Side-chain changes in a minibinder against an ABM domain protein

The site on this ABM domain-containing protein from Gammaproteobacteria posed a problem of mixed chemistry. Its strands and adjoining loops set acidic and basic side chains among small hydroxyl groups and exposed hydrophobic residues, so a binder had to cover nonpolar surface while leaving each polar group a partner or a route to water. All structures and binding effects described here were inferred by computation, and none was measured.

Target sequence: MSKVILQGHILVPDNDLETVTKALVVHKELTLEEPGCIVFRVSQSTLQPNRFEVYEEFTSREAFEAHQQRIKASEWGEISKNVTRHYQVTDVPTS

Starting binder, 94 residues: LEELIRAARALIEYYVAVIRYLTEAMEELEDIARLVVRMYRAGEISEEEFQRQFSYYFGLIEEHFVMRSAAFSILQALVPLLRALEEEYRRRNR

In silico complex, binder last:
């Protein structure tokens, strides 16, 4: 069984910044309610307002993939369509 | 060989904890940096004080980012190491 850890950042186009920033509040709340979400942290850079640091942990690859499917079909998915994502993902064995 | 496997697992757990800690610390530092911006906008500190304090906290954020990036790279190297050790253990015990 492997936990999934994601770390990286997103870049939000200037024209989308206000809308995406507001939508992130709800997106975070919904993600934290998902089965298998352990950690979901998103933090806006003070120096680069269009940059958000992202850190996620999910109990399994299956939980991570379910999260990705929910995003794809969601209002967040539409609002964030022009966001670029720069992530590193690794499956970490659990004992 | 079992000792190496246990050590690798312990290191993986350690670096996950380091990454979590650094993520939380960076968020706290960003909160402080935002407070410094608000104080300046409210006229509570001079521009000179703002530049000094903002540069200080931003520097700490950059240091934590570098440390977290390095920790994640180490974690990514440890996972295939553990997998190779476990495969060798299974091979020896067939």
């Amino acid at each position: 069984m492997s936990k999934v850890i994601l770390q990286g950042h997103i870049l939000v186009p200037d024209n989308d910044l206000e809308t995406v920033t507001k939508a992130l509040v709800v997106h975070k709340e919904l993600t934290l309610e998902e089965p298998g979400c352990i950690v979901f942290r998103v933090s806006q850079s003070t120096l680069q307002p269009n940059r958000f640091e992202v850190y996620e942990e999910f109990t399994s690859r299956e939980a991570f993939e379910a999260h990705q499917q929910r995003i794809k079909a969601s209002e967040w998915g539409e609002i964030s369509k022009n966001v670029t994502r720069h992530y590193q993902v690794t499956d970490v064995p659990t004992s | 060989l079992e000792e190496l496997i246990r050590a690798a697992r312990a290191l993986i757990e350690y670096y996950v904890a380091v990454i979590r800690y650094l993520t939380e610390a960076m968020e706290e530092l960003e909160d402080i940096a935002r407070l410094v911006v608000r104080m300046y906008r409210a006229g509570e500190i001079s521009e000179e004080e703002f530049q000094r304090q903002f540069s200080y906290y931003f520097g700490l954020i950059e240091e934590h980012f570098v440390m977290r990036s390095a920790a994640f790279s180490i974690l990514q190297a440890l996972v295939p190491l553990l997998r190779a050790l476990e495969e060798e253990y299974r091979r020896r015990n067939r």

The starting design met the target with two helices. On the first, Arg20 formed a salt bridge with target Glu57, Glu24 and Glu27 paired with target Arg41, and Glu30 hydrogen-bonded to target Thr46. On the second, Arg68 paired with target Glu53, and hydrophobic side chains stretched from the target's Thr46 loop to its Pro93. Each step was made on the best design so far, and mutations were carried forward only if they improved on it.

With tyrosine in place of Glu27, the binder was predicted to grip the target worse. The ring lay against target Arg41, Val42, Ser43 and Glu53, and the tyrosine hydrogen-bonded to the target backbone. However, the salt bridge to Arg41 was gone, and binder Thr23 and Glu24 stopped resting against that arginine. The wider contact apparently did not repay those losses, and the starting design stayed.

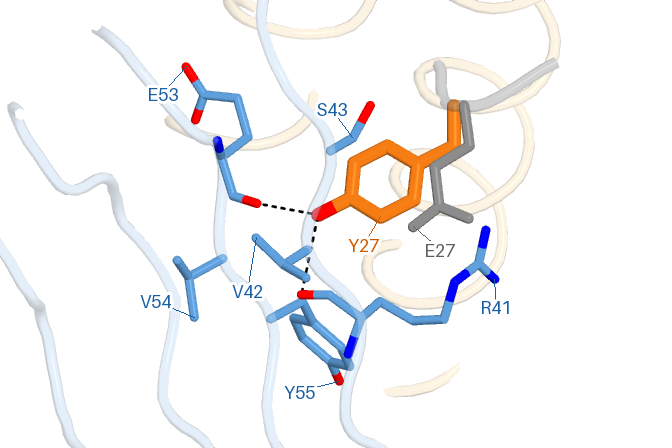
Tyrosine in place of Glu27 near target Arg41, Ser43 and Glu53, with the old side chain gray, the new one orange and target residues blue. These views use one predicted model apiece and draw its polar contacts as dashes; only those that persist from model to model count as bonds in the text.

Adding histidine in place of both Ala33 and Leu75 was expected to make binding far weaker. Ala33 had sat against target Thr46 and Leu75 against target Val92, but the variant could not be placed reliably on the target. A polar ring may have been too bulky at one position or a poor substitute for leucine at the other. Neither was kept.

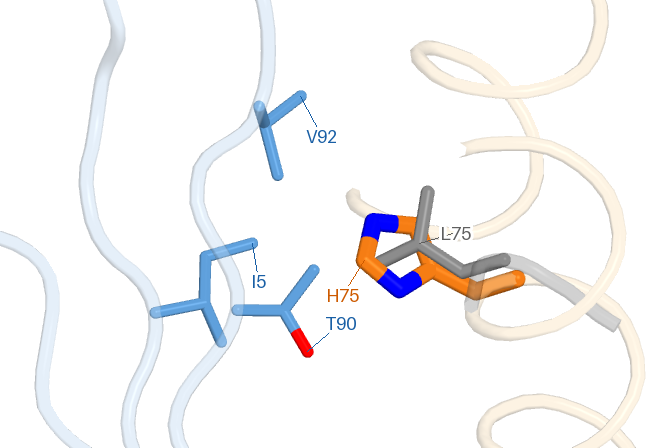
Histidine in place of Leu75, with target Ile5, Thr90 and Val92.

Engineered into the starting design, glutamine in place of Glu24 roughly preserved predicted binding and was not adopted. The salt bridge to target Arg41 gave way to a glancing contact. That charge pair seemed dispensable, perhaps because binder Glu27 already served the same arginine.

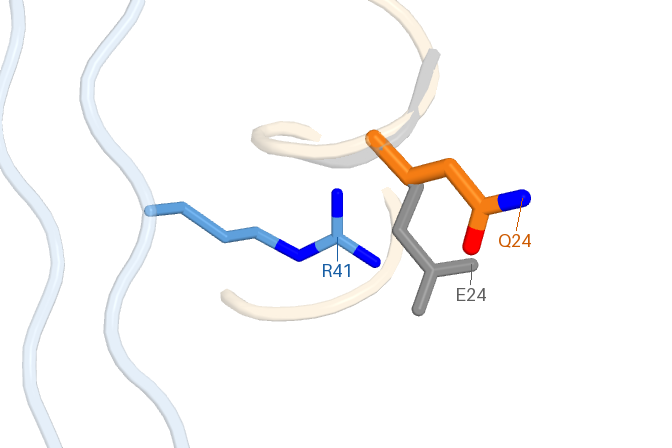
Glutamine in place of Glu24, beside target Arg41.

The computed affinity conferred by glutamine in place of both Glu27 and Ala33 trailed far behind that of the starting design. Gln27 lost the salt bridge and only grazed target Arg41 and Ser43, while Gln33 hardly met target Thr46. Binder Arg20 also slipped off target Tyr55. This fitted a need for negative charge at position 27, though the larger residue at 33 could have shared the blame. Both were dropped.

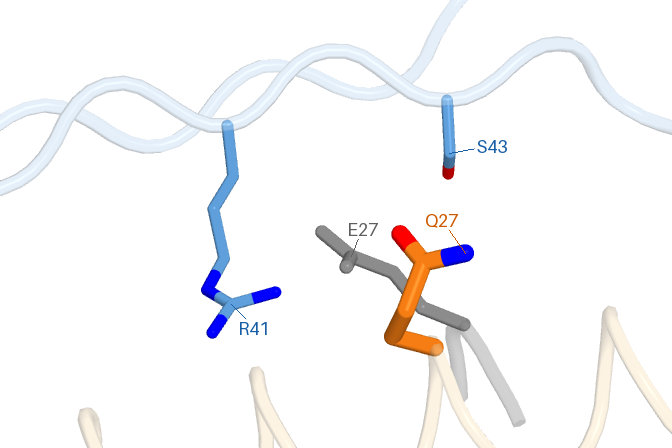
Glutamine in place of Glu27, with target Arg41 and Ser43.

With tyrosine in place of Arg9 and glutamate in place of Phe58, the binder was modelled to grip the target better. Arg9 had only brushed target Pro93, Thr94 and Ser95, whereas the tyrosine settled against them, as aromatic rings often do beside proline. Glu58 gave up the phenylalanine's close contact with target Leu47. The new ring contact was a plausible cause, but this step did not separate the mutations. Both were carried forward.

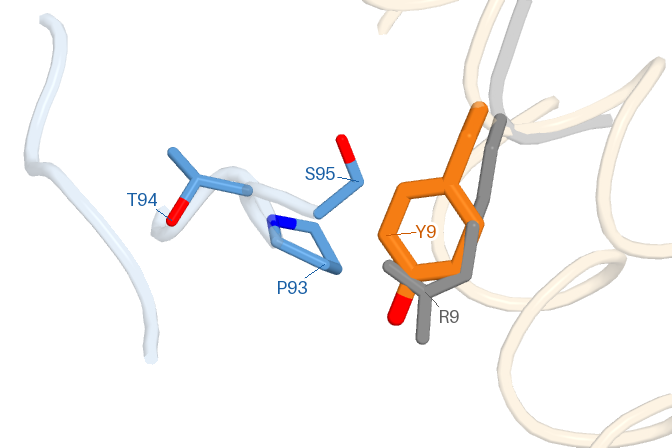
Tyrosine in place of Arg9, with target Pro93, Thr94 and Ser95.

Adding glutamate in place of both Arg20 and Arg83 was predicted to make binding much weaker. Arg20 had paired with target Glu57 while lying near the like charge of target Lys3. Glu20 reversed this, pairing with Lys3 and facing Glu57, and binder Glu30 lost a backbone hydrogen bond to target Thr46. Position 83 had no lasting target contact in either form, so the reversal at 20 was the likelier cause, though unproven. The pair was discarded.

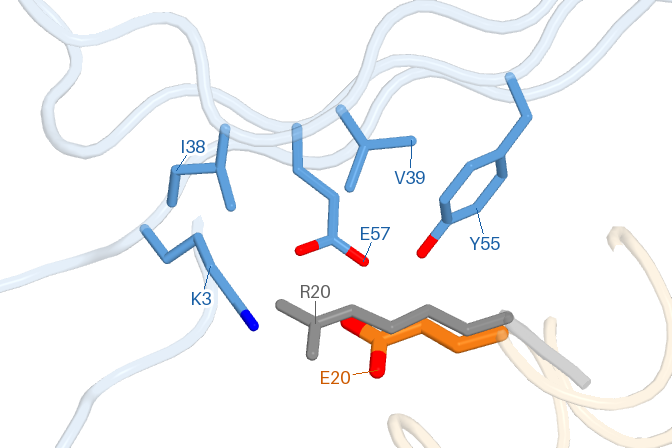
Glutamate in place of Arg20, with target Lys3, Tyr55 and Glu57.

Engineered into the best design so far, tyrosine in place of Glu30 and serine in place of Glu58 loosened modelled binding and were not kept. Tyr30 touched target Ser45, Thr46 and Glu53 but made none of the glutamate's hydrogen bonds to Thr46. Ser58 came against target Leu47. The lost hydrogen bonds probably outweighed the added contact, although the serine's share was unknown.

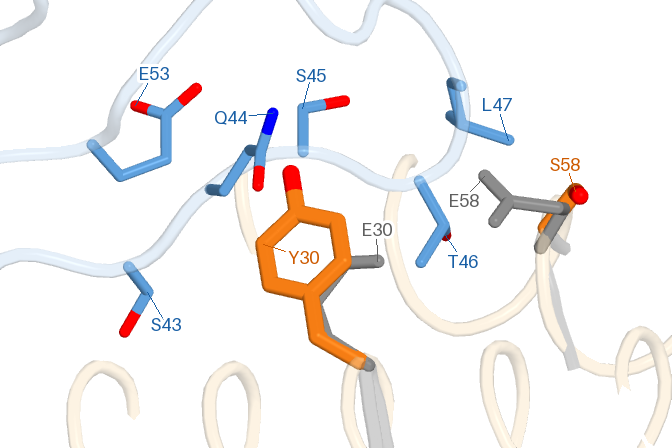
Tyrosine in place of Glu30 and serine in place of Glu58, with target Ser45, Thr46, Leu47 and Glu53.

The predicted affinity conferred by tryptophan in place of Arg20 and glutamine in place of Ala33 fell far short of the best design so far. The tryptophan spread over target Val39, Arg41 and Tyr55 but could not keep the salt bridge to Glu57, and binder Thr23 and Glu27 lost their packing against Arg41. Gln33 still met target Thr46. Both positions had figured in earlier large setbacks, so either could have been responsible, and both were left as before.

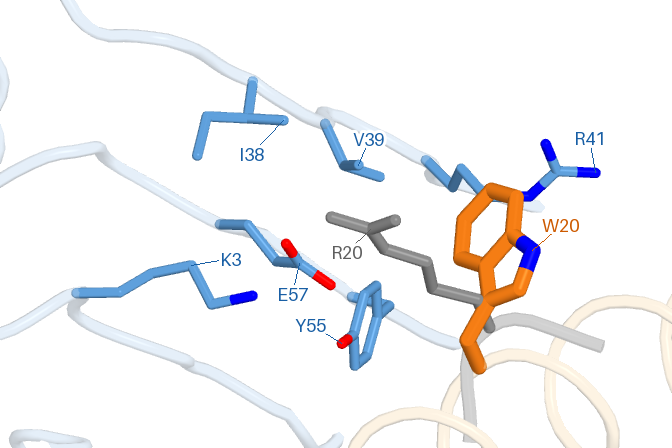
Tryptophan in place of Arg20, with target Val39, Arg41, Tyr55 and Glu57.

With histidine in place of Glu24, the binder was computed to grip the target about the same. The glutamate had rested against target Arg41, which the histidine scarcely reached. As with glutamine, loosening this contact appeared to cost little. Glu24 stayed.

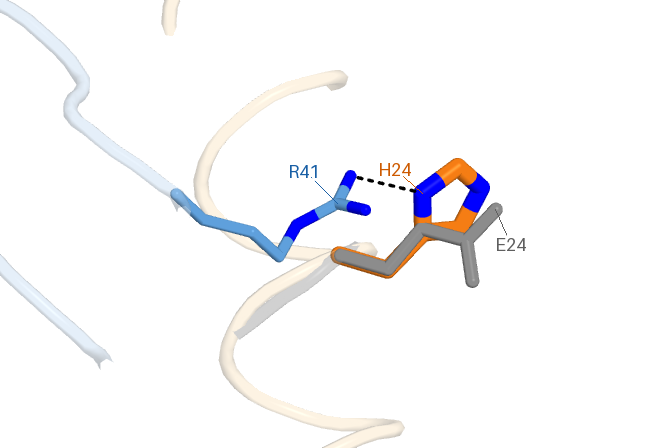
Histidine in place of Glu24, beside target Arg41.

Adding leucine in place of Ile19 was expected to make binding tighter, and the mutation was carried forward. Both side chains lay against target Tyr55, so the contacts did not explain the gain. Leucine branches farther from the backbone and generally suits a helix better, which may have helped.

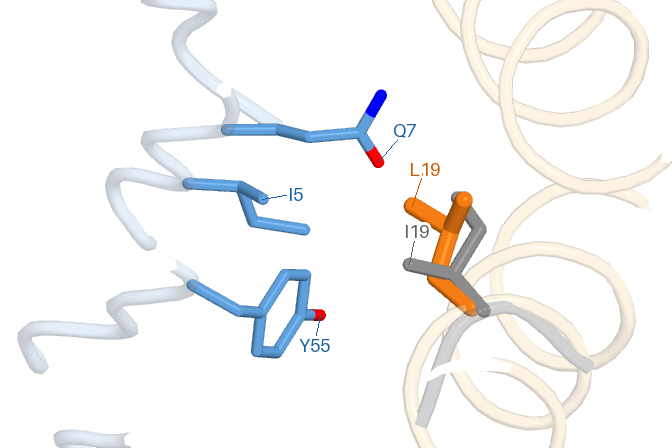
Leucine in place of Ile19, with target Ile5, Gln7 and Tyr55.

Engineered into this new design, valine in place of Glu58 greatly loosened predicted binding and was rejected. Neither residue did more than skim target Leu47, although binder Arg34 lost contact with target Thr46. These changes seemed small for so large an effect. Valine, branched at its beta carbon, might have unsettled the second helix beside the target loop.

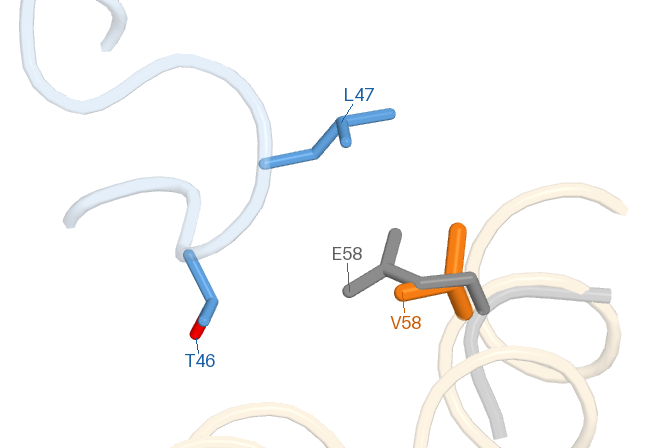
Valine in place of Glu58, with target Thr46 and Leu47.

The modelled affinity conferred by tyrosine in place of Leu82 about equalled that of the best design so far. Either residue leaned on target Pro93. Around it, binder Ile12 gained contact with that proline as Tyr9 lost it, and binder Arg83 found a hydrogen bond to target Ser2. Gains and losses seemed to cancel, and Leu82 remained.

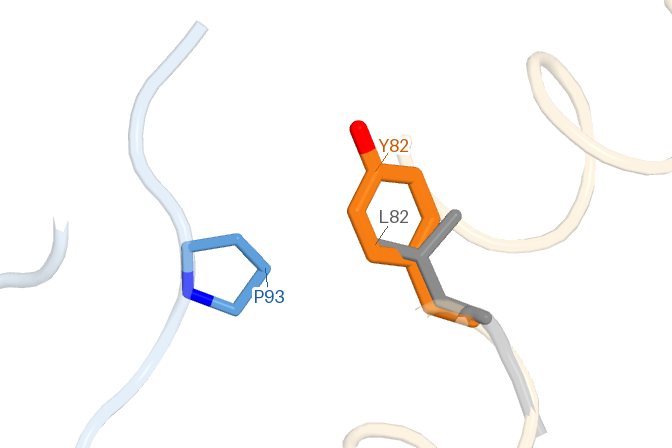
Tyrosine in place of Leu82, beside target Pro93.

With histidine in place of Glu58, the binder was predicted to hold the target about as well as before. Where the glutamate had been peripheral, the histidine nestled against target Thr46 and Leu47 and hydrogen-bonded to Thr46. An exposed hydrogen bond often just replaces one to water, which may be why it brought no clear gain. Glu58 was retained.

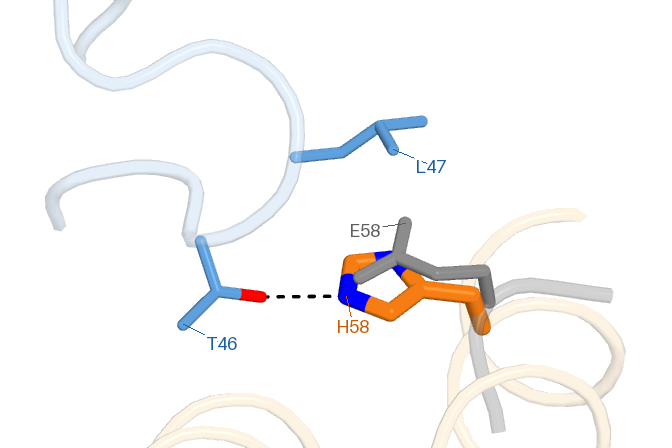
Histidine in place of Glu58, with target Thr46 and Leu47.

Putting alanine in place of Tyr9 was expected to make binding weaker. The methyl group made no lasting contact where the ring had covered target Pro93, Thr94 and Ser95, and a renewed salt bridge from binder Glu24 to target Arg41 did not compensate. This single mutation supported a contribution from the tyrosine itself, which stayed.

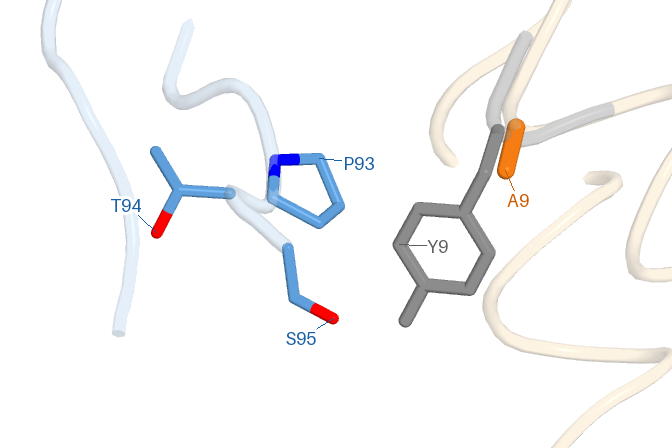
Alanine in place of Tyr9, with target Pro93, Thr94 and Ser95.

Engineered together into the best design so far, glutamine in place of Glu30 and isoleucine in place of Glu58 sharply loosened computed binding. No trustworthy arrangement of the complex emerged, so new contacts could not be read. Removing the charge may have weakened the hydrogen bonds to target Thr46, and isoleucine shares valine's beta branch. Either explanation was possible, and neither mutation was kept.

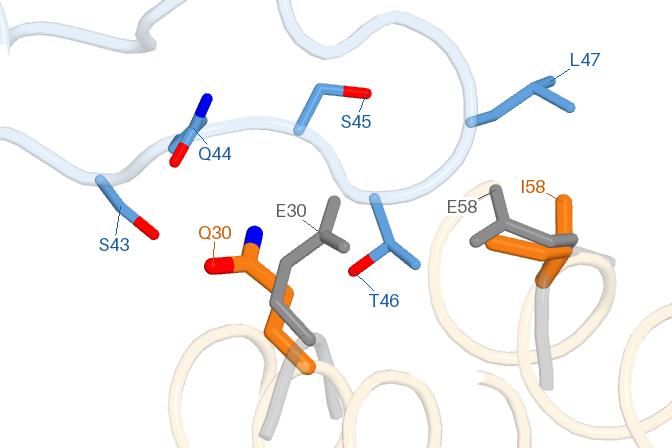
Glutamine in place of Glu30 and isoleucine in place of Glu58, laid onto the earlier design's pose beside target Ser43 through Leu47.

The predicted affinity conferred by arginine in place of Phe65 exceeded that of the best design so far. The phenylalanine had made only marginal contact with target Arg51 and Glu53. The arginine formed a salt bridge with Glu53, apparently worth more than any repulsion from nearby Arg51. Binder Met26 also came against Glu53, and binder Arg68 gained a hydrogen bond to the backbone of target Gly8. Arg65 was carried forward.

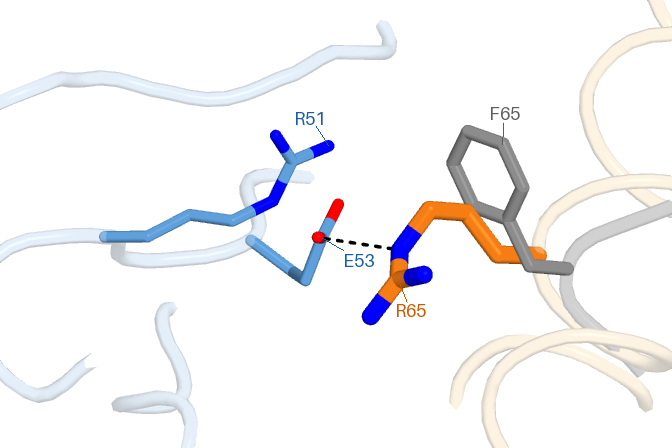
Arginine in place of Phe65, with target Arg51 and Glu53.

With histidine in place of Glu58 and glutamate in place of Phe72, the binder was modelled to grip the target worse. Phe72 had covered target Ile5, Gln7, Gln88, Val89 and Thr90. Glu72 hydrogen-bonded to Gln7 but otherwise reached only Gln88, and binder Arg65 lost its salt bridge. His58 again engaged target Thr46 and Leu47. Because that histidine had been neutral alone in an earlier design, the missing phenyl ring was the likelier cause. Both mutations were set aside.

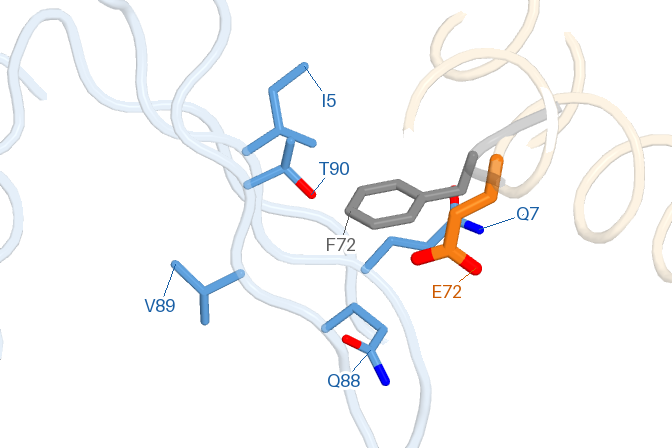
Glutamate in place of Phe72, with target Ile5, Gln7, Gln88, Val89 and Thr90.

Adding isoleucine in place of Glu30 was predicted to make binding far weaker. The variant had no dependable placement on the target, but a hydrocarbon side chain could not have reproduced the glutamate's hydrogen bonds to the side chain and backbone of target Thr46. Made alone, this mutation pointed directly to the importance of Glu30, which was retained.

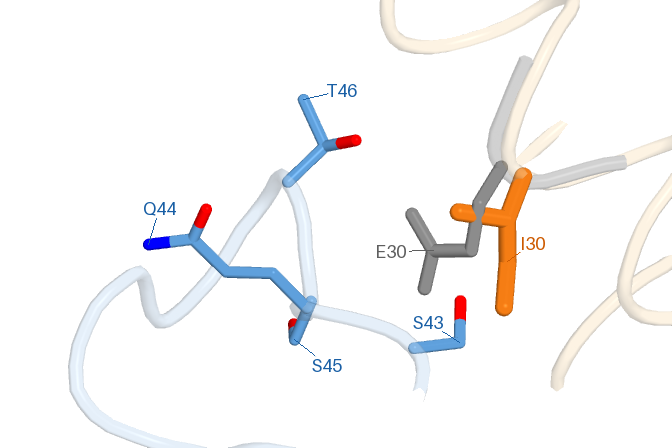
Isoleucine in place of Glu30, laid onto the earlier design's pose beside target Ser43 through Thr46.

Engineered into the best design so far, isoleucine in place of Phe54 and glutamine in place of Glu58 left predicted binding about the same and were not adopted. Ile54 kept contact with target Leu47 but let go of Thr46, and Gln58 met Leu47 as the glutamate had. Binder Glu30 gained a backbone hydrogen bond to Thr46, perhaps offsetting the loss of the ring.

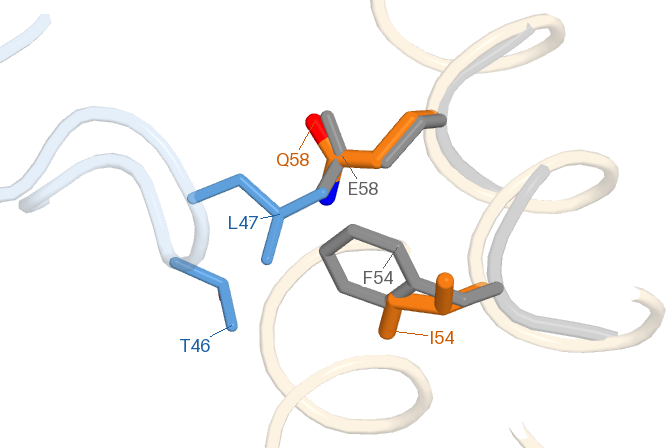
Isoleucine in place of Phe54 and glutamine in place of Glu58, with target Thr46 and Leu47.

The best design overall carried tyrosine in place of Arg9, leucine in place of Ile19, glutamate in place of Phe58 and arginine in place of Phe65. It ranked far above the start in predicted binding, and its interface was modelled with confidence.

Final sequence: LEELIRAAYALIEYYVAVLRYLTEAMEELEDIARLVVRMYRAGEISEEEFQRQFSYYEGLIEEHRVMRSAAFSILQALVPLLRALEEEYRRRNR

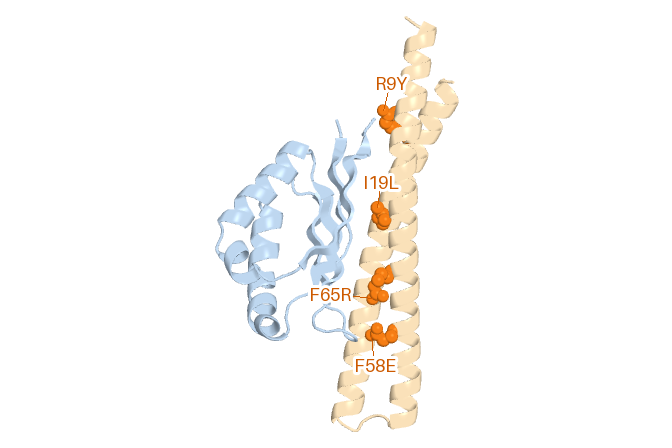
The whole final complex, with the target pale blue, the binder pale orange and side chains that differ from the start as orange spheres.

Against this target, the predictions favored well-placed charges flanked by aromatic and aliphatic contacts. The clearest polar preferences were glutamate at binder position 30 for target Thr46, glutamate at 27 for target Arg41, and arginine at 65 for target Glu53. They also favored tyrosine at 9 against the target's Pro93 tail and leucine at 19 against its Tyr55. Support for arginine at 20 facing target Glu57, a small residue at 33 and phenylalanine at 72 across the strands came only from paired mutations.

Binder positions 24, 54 and 82 tolerated the substitutions tried, and position 58 accepted glutamate, histidine or glutamine. The predictions argued against valine, and possibly isoleucine, at 58, and against trading the charged side chains at 20, 27 or 30 for large rings that touched more of the target but gave up its polar partners.